The target was a type II toxin-antitoxin system VapC family toxin from Caulobacteraceae.

Target sequence: MWLFDTVALSETAKPRANLGFLSWIDQVADRDIHTSVLCLGEIRRGIEMLDPGAKRESLRMWLENDLTEWLGARVIPIDDRVAQSWGRLGARGSASPIDALIGASAAVAGLSVVTRNARDFHGLGVQVVDPWT

Starting minibinder: MDDFFDFDDLDEEDYAFGYSNNIDEWAEILLEKMFDEFKEFGFDVTEDNFDDYVELLRKELEKIKKKKGGKPLSFLDSFYAVKGLLRKIKNR

Structure prediction before any mutation:
């Protein structure tokens, strides 16, 4: 089962998604795909930073309509279990606090992280997959 | 990347089309933009068979549009349509 990081989620908003990613996800059931509330927050922040226009509005609609319907309840919150895992996993790593929280969410839920940037999760002791390669 | 996630690497022109009900136009534009990616991925896409691939993609988009009751296609719909196209090509 999978936890998509912010970059992995954003691939579904691209008019021209990576074909390696598409080929990989073809073998994955939607019910096995999870993400973190932090990834949704990063997406919202990225959208708010854009100037008004077609790109911004399209991405807003994708976040508010498509991702909500697609993911449903498979969005992992930052609760006490995740916070404790974060403390254990991030104490000795070089990961940013946000990446460590995403990794901690995956560890607590027994998920593998799907990311284009496997280095961001080095030292966290979580399994990582990069379908772009 | 040291910075926070952003959308700066996505081209504004790719979003100028917006959500659309014109499936034929959407399928052509999408496949034209992905022509080189399909070839690099190993599919035999040429000027001679381009229209065959467009027709396959159009059929995928039609299936999704019928499920949505005729509402405009979204980028997630395009994502699933291309996924369906890849599946059909691989199974040949």
């Amino acid at each position: 089962m999978w936890l998509f990081d912010t970059v992995a989620l954003s691939e579904t908003a691209k008019p021209r998604a990576n074909l390696g990613f598409l080929s990989w996800i073809d073998q994955v059931a939607d019910r096995d795909i999870h993400t973190s509330v932090l990834c949704l927050g990063e997406i919202r922040r990225g959208i708010e930073m854009l100037d008004p226009g077609a790109k911004r509005e399209s991405l807003r609609m994708w976040l508010e309509n498509d991702l909500t319907e697609w993911l449903g309840a498979r969005v992992i919150p930052i609760d006490d279990r995740v916070a404790q895992s974060w403390g254990r996993l991030g104490a000795r790593g070089s990961a940013s606090p946000i990446d460590a929280l995403i990794g901690a969410s995956a560890a607590v839920a027994g998920l593998s992280v799907v990311t284009r940037n496997a280095r961001d999760f080095h030292g966290l002791g979580v399994q990582v997959v990069d379908p772009w390669t | 990347m040291d910075d926070f996630f952003d959308f700066d690497d996505l081209d504004e022109e790719d979003y100028a089309f917006g959500y659309s009900n014109n499936i034929d136009e959407w399928a052509e534009i999408l496949l034209e933009k992905m022509f080189d990616e399909f070839k690099e991925f190993g599919f035999d896409v040429t000027e001679d068979n381009f229209d065959d691939y467009v027709e396959l993609l159009r059929k995928e988009l039609e299936k999704i549009k019928k499920k949505k009751g005729g509402k405009p296609l979204s980028f997630l719909d395009s994502f699933y349509a291309v996924k369906g196209l890849l599946r059909k090509i691989k199974n040949r």

Every structure and binding outcome here was predicted by computation, not measured.

## Design 1: F5Y

All told, the F5Y variant was predicted to bind more weakly than the starting design, which remained the incumbent. In the binder's N-terminal loop, F5 had nestled against target T6, V7, S10, E42 and I43. Tyrosine kept the first three and made a backbone hydrogen bond with E42, but stopped packing against E42 and I43. The added hydroxyl may have been awkward to fit into this partly hydrophobic site.

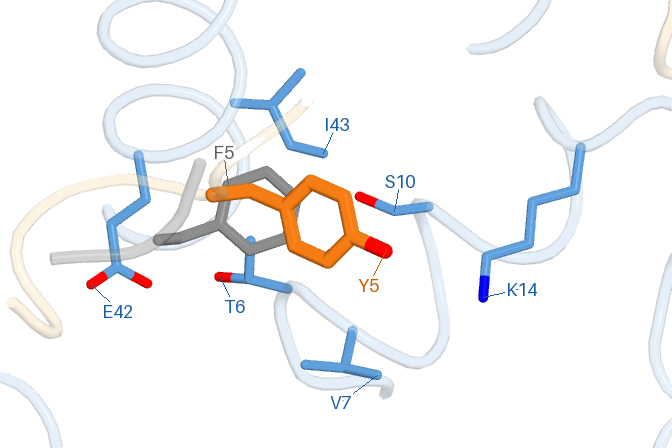
F5Y, with the old side chain gray, the new one orange, and target residues including V7, E42 and I43 blue. In every panel, a dashed line is a polar contact in that particular model; the description keeps to bonds found in a majority of the models.

## Design 2: Y15W/F79S

Due to Y15W/F79S, the predicted interaction was severely undermined. Binder Y15, in the loop, had touched target P15, K55, S58 and L59, while F79 in helix 3 covered a patch including target F21, L22 and I25. The variant could not be placed reliably. Serine probably left that hydrophobic patch uncovered, although the bulkier tryptophan may have contributed.

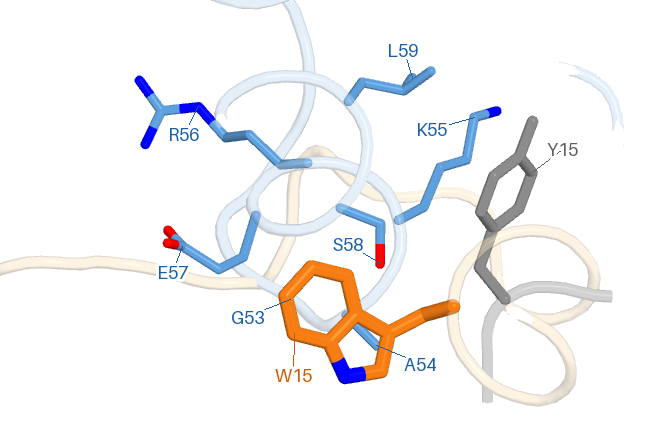
Y15W overlaid on the earlier pose, near target K55, S58 and L59.

## Design 3: F41I/K90T

As a result of F41I/K90T, predicted affinity was essentially neither gained nor lost, and the incumbent stayed. In binder helix 1, isoleucine kept F41's contact with target L19 but not with G20 or S23. In helix 3, threonine gave up K90's hydrogen bond to target S23. Those contacts appeared dispensable, though small gains elsewhere may have compensated.

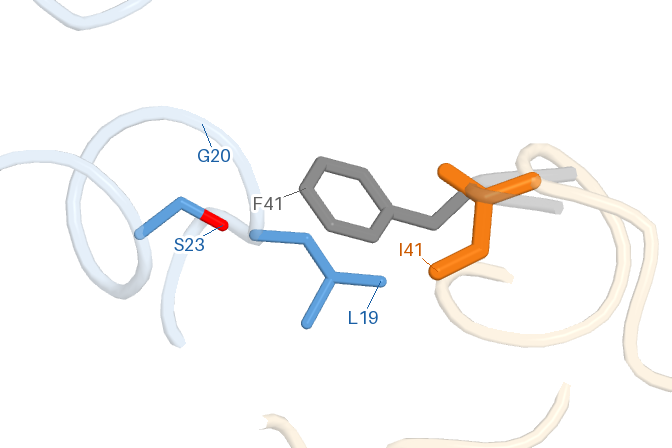
F41I beside target L19, G20 and S23.

## Design 4: S74K/F79Q

Relative to the incumbent, S74K/F79Q was expected to bind far worse. Binder S74, just before helix 3, had hydrogen-bonded to target D66. No dependable complex emerged to show the new contacts. Polar glutamine, like serine, plausibly suited F79's hydrophobic patch poorly, but its effect could not be separated from the lysine's.

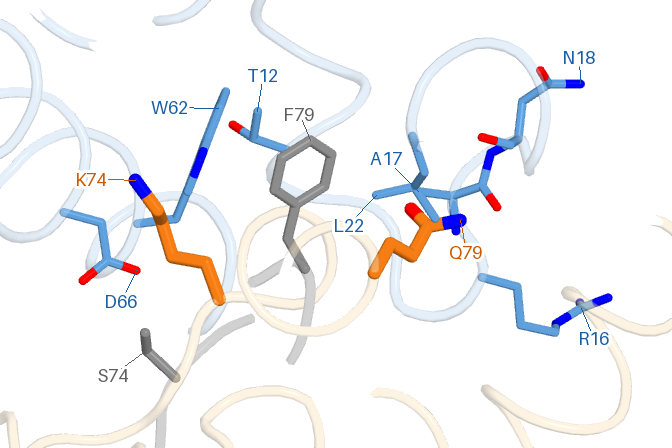
S74K/F79Q overlaid on the earlier pose, with target T12, A17, L22 and D66.

## Design 5: K83Y/L86M

All told, the K83Y/L86M variant was modelled as binding much more weakly. On binder helix 3, K83 had rested against target I25 and D26, and L86 against target L19 and L22. The variant's placement was uncertain. Losing a positive charge beside acidic D26, or fitting a longer methionine against the leucines, could have been responsible.

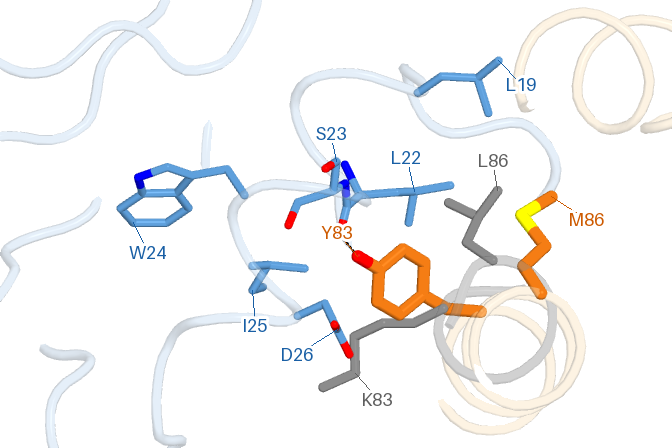
K83Y/L86M near target L19, L22, I25 and D26.

## Design 6: D14R/Y80L

Due to D14R/Y80L, the computed interaction was badly weakened. Binder loop residue D14 had formed a salt bridge with target R16, and Y80 in helix 3 had hydrogen-bonded to target D30 and W70. With no trustworthy pose, chemistry suggested two causes: arginine put like charges together, and leucine's side chain could not form hydrogen bonds.

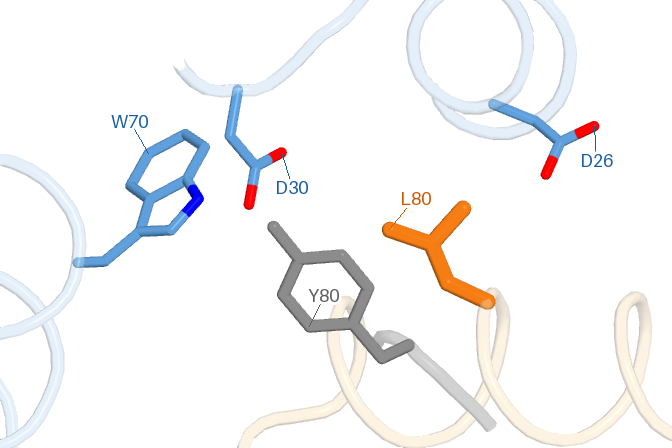
Y80L with target D26, D30 and W70.

## Design 7: F75Y

As a result of F75Y, much of the predicted affinity was lost. F75, at the start of binder helix 3, had lain against target A13, P15 and S58. One added hydroxyl left the binding mode unresolved. Perhaps the longer, rigid side chain did not fit, but there were no reliable new contacts to confirm that.

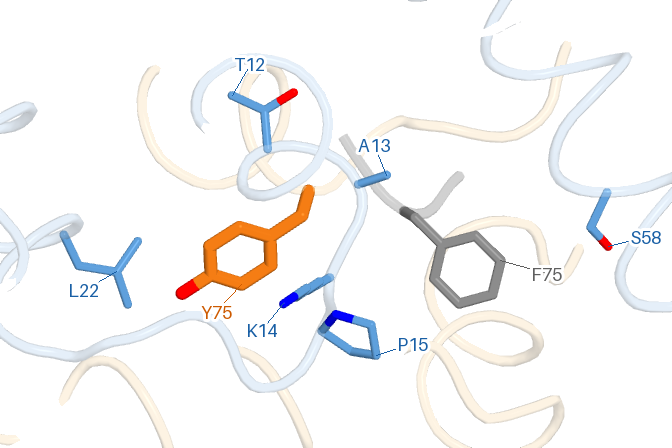
F75Y among target A13, P15 and S58.

## Design 8: S74K/R87V

Relative to the incumbent, S74K/R87V was predicted to bind far worse. R87 in binder helix 3 had held target D26 through a salt bridge and a hydrogen bond to its backbone, neither of which a valine side chain could supply. The complex was again uncertain. Both designs containing S74K fared badly despite the nearby acidic target D66, but neither isolated that substitution.

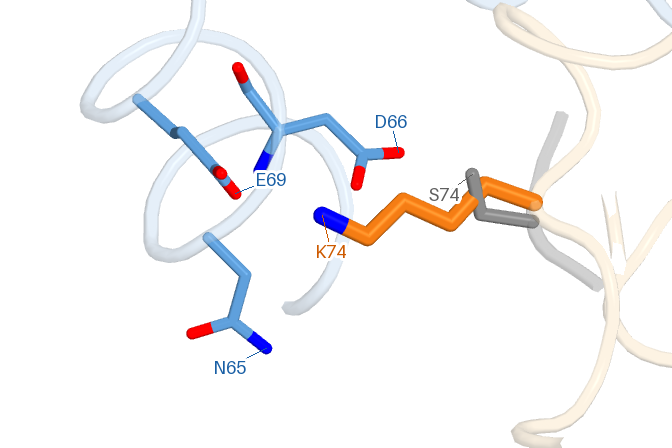
S74K overlaid on the earlier pose, near target N65, D66 and E69.

## Design 9: L10F/I89L

All told, the L10F/I89L variant was predicted to bind more strongly, and it became the incumbent. In the binder loop, F10 kept leucine's contact with target K14 and its backbone hydrogen bond to target K55, and also reached target S10. Binder E12 lost its hydrogen bond to the K55 backbone.

Position 89 in helix 3 made no consistent target contact before or after. The broader aromatic surface was therefore the more obvious explanation, though I89L could have helped indirectly.

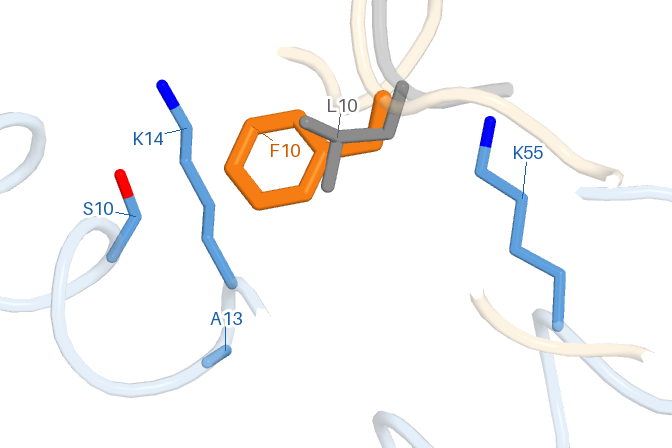
L10F beside target S10, A13, K14 and K55.

## Design 10: W26F/L86V

Due to W26F/L86V, the modelled interaction was reinforced, and both substitutions were carried forward. Position 26 in binder helix 1 stayed off the interface, while the smaller V86 retained the contact with target L22. Binder D14 and L30 gained packing against target R16. Smaller side chains may have let the binder settle differently, but neither substitution could be credited alone.

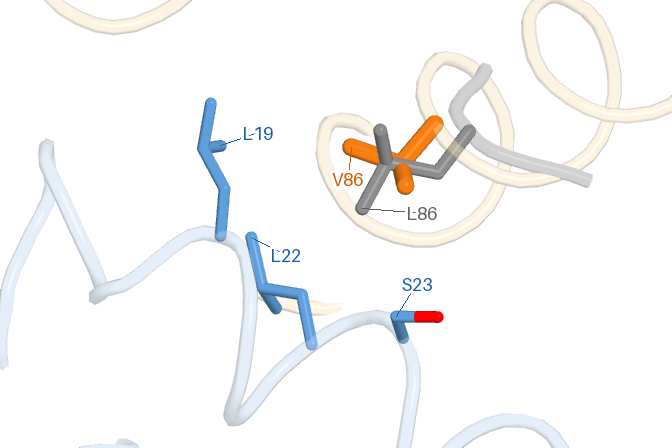
L86V facing target L19, L22 and S23.

## Design 11: N21S

With N21S, predicted affinity was about unchanged, and the substitution was not kept. Neither asparagine nor serine at this binder loop position steadily engaged the target. Exchanging small polar residues away from the interface apparently mattered little, despite minor contact shifts elsewhere.

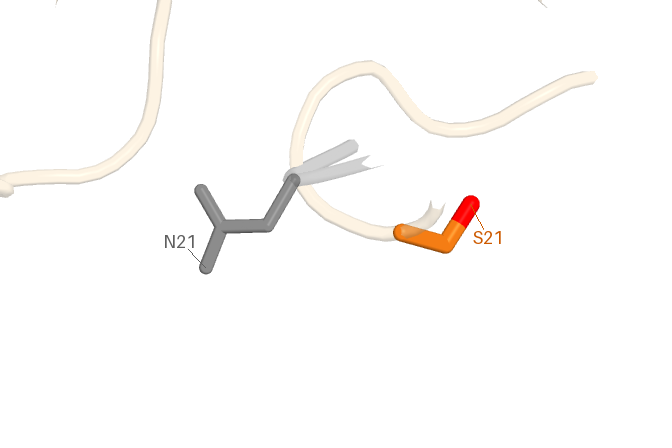
N21S, with no target residue close enough to draw.

## Design 12: Y15N

Relative to the incumbent, Y15N was expected to bind about the same, so tyrosine stayed. Asparagine still touched target K55 but gave up P15, S58, L59 and a hydrogen bond to the A13 backbone. Meanwhile, binder F7 reached target W62, binder F10 reached target A13, and binder F75 reached target L59. These aromatic residues may have made up for the missing ring.

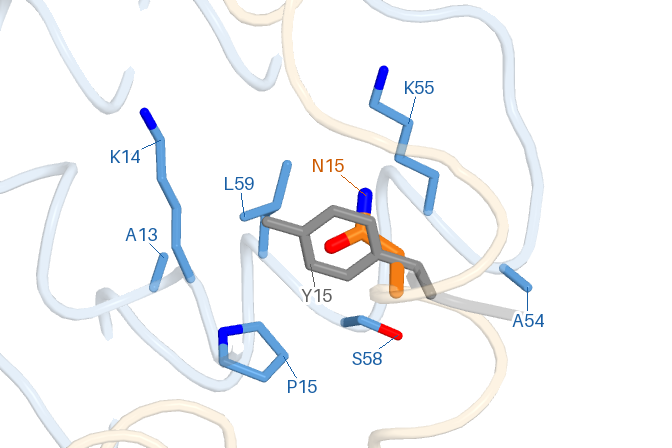
Y15N near target A13, P15, K55, S58 and L59.

## Design 13: D11T

All told, the D11T variant was computed to bind more weakly and was dropped. Binder loop residue D11 had formed a salt bridge with target R16, whereas neutral threonine found no lasting partner. Binder F4 also moved from target R45 and I98 to T6, V7 and E42, suggesting that the charge pair had helped position the loop.

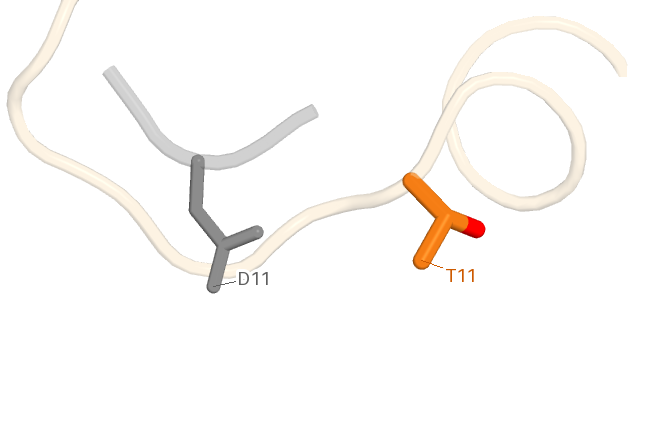
D11T, with the old binder overlaid on the new pose and no target residue close enough to draw.

## Design 14: D8S

Under D8S, the predicted interaction was largely undisturbed, and the incumbent stood. Aspartate and serine alike only grazed target K55. Unlike binder D11, this loop aspartate had no salt bridge to lose, which probably explained the tolerance.

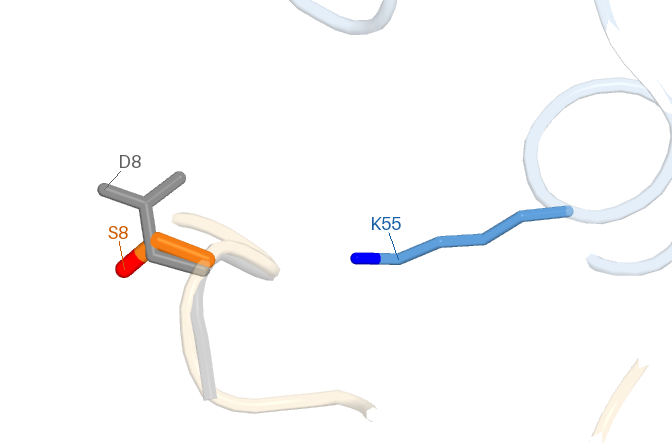
D8S beside target K55.

## Design 15: F10R/L30S

As a result of F10R/L30S, predicted affinity fell sharply, and the pair was discarded. Binder R10 merely brushed target K14 and K55, losing phenylalanine's packing and the backbone hydrogen bond. In helix 1, serine gave up L30's contacts with target P15 and R16. A positive charge near two lysines and the loss of nonpolar surface were both plausible causes.

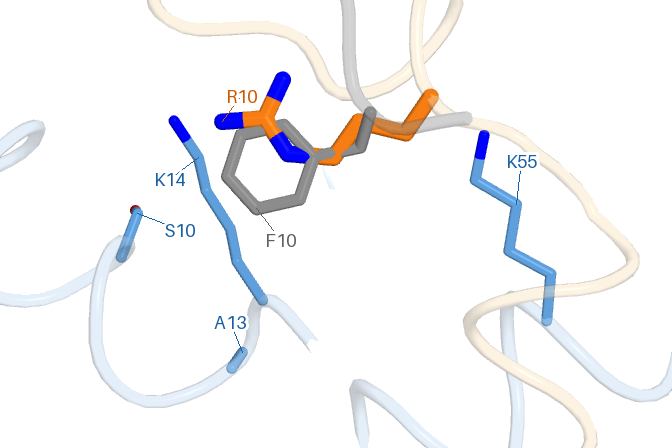
F10R with target S10, A13, K14 and K55.

## Design 16: F75E

Relative to the incumbent, F75E was predicted to bind better, and it was kept. By this stage binder F75 rested only against target S58. Glutamate kept that contact and added target W62, while binder F10 gained target A13 and binder V86 gained target S23.

E75 formed no salt bridge, so a flexible side chain may simply have fitted better than a ring. That would agree with F75Y, although tyrosine was tried in an earlier background.

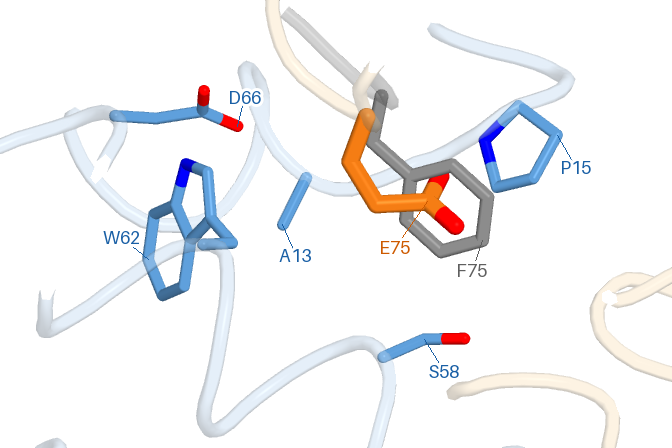
F75E near target S58, W62 and D66.

## The resulting binder and the target's preferences

The best design carried L10F/W26F/F75E/L86V/I89L. It was predicted to bind far better than the start, with a confidently modelled interface.

Final sequence: MDDFFDFDDFDEEDYAFGYSNNIDEFAEILLEKMFDEFKEFGFDVTEDNFDDYVELLRKELEKIKKKKGGKPLSELDSFYAVKGLVRKLKNR

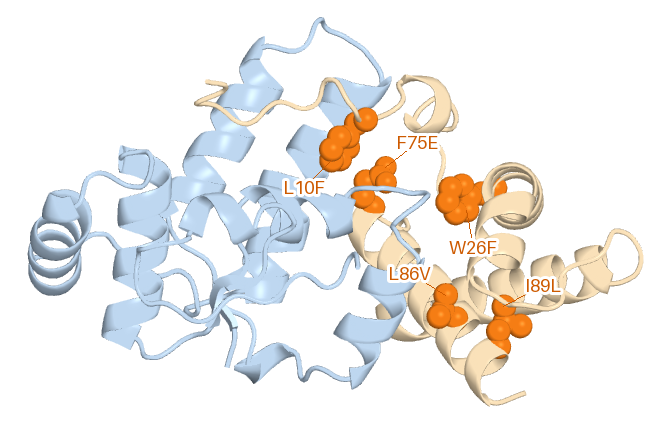
The final complex, with the target pale blue, the binder pale orange and the substituted side chains as orange spheres.

The predictions favored a binder loop combining aromatic and acidic side chains. F5 and F7 lay against the target surface around I43, F10 against target S10, A13 and K14, and D11 and D14 paired with target R16. Single substitutions supported phenylalanine over tyrosine at position 5 and aspartate over threonine at 11.

On the binder helices, the favored designs had hydrophobic L30 beside target P15, F79 and the compact V86 against target L22, and glutamate at 75. Around them, binder S74 and Y80 hydrogen-bonded to target D66 and D30 respectively, and binder K83 and R87 paired with target D26. Apart from position 75, the evidence here came from paired substitutions and was less specific.

The predictions tolerated D8S, Y15N, N21S and F41I/K90T. They argued against tyrosine at 5 or 75 and against removing salt bridges to target R16 or D26. More tentatively, they disfavored polar residues at 30 or 79 and positive charges at 10, 14 or 74.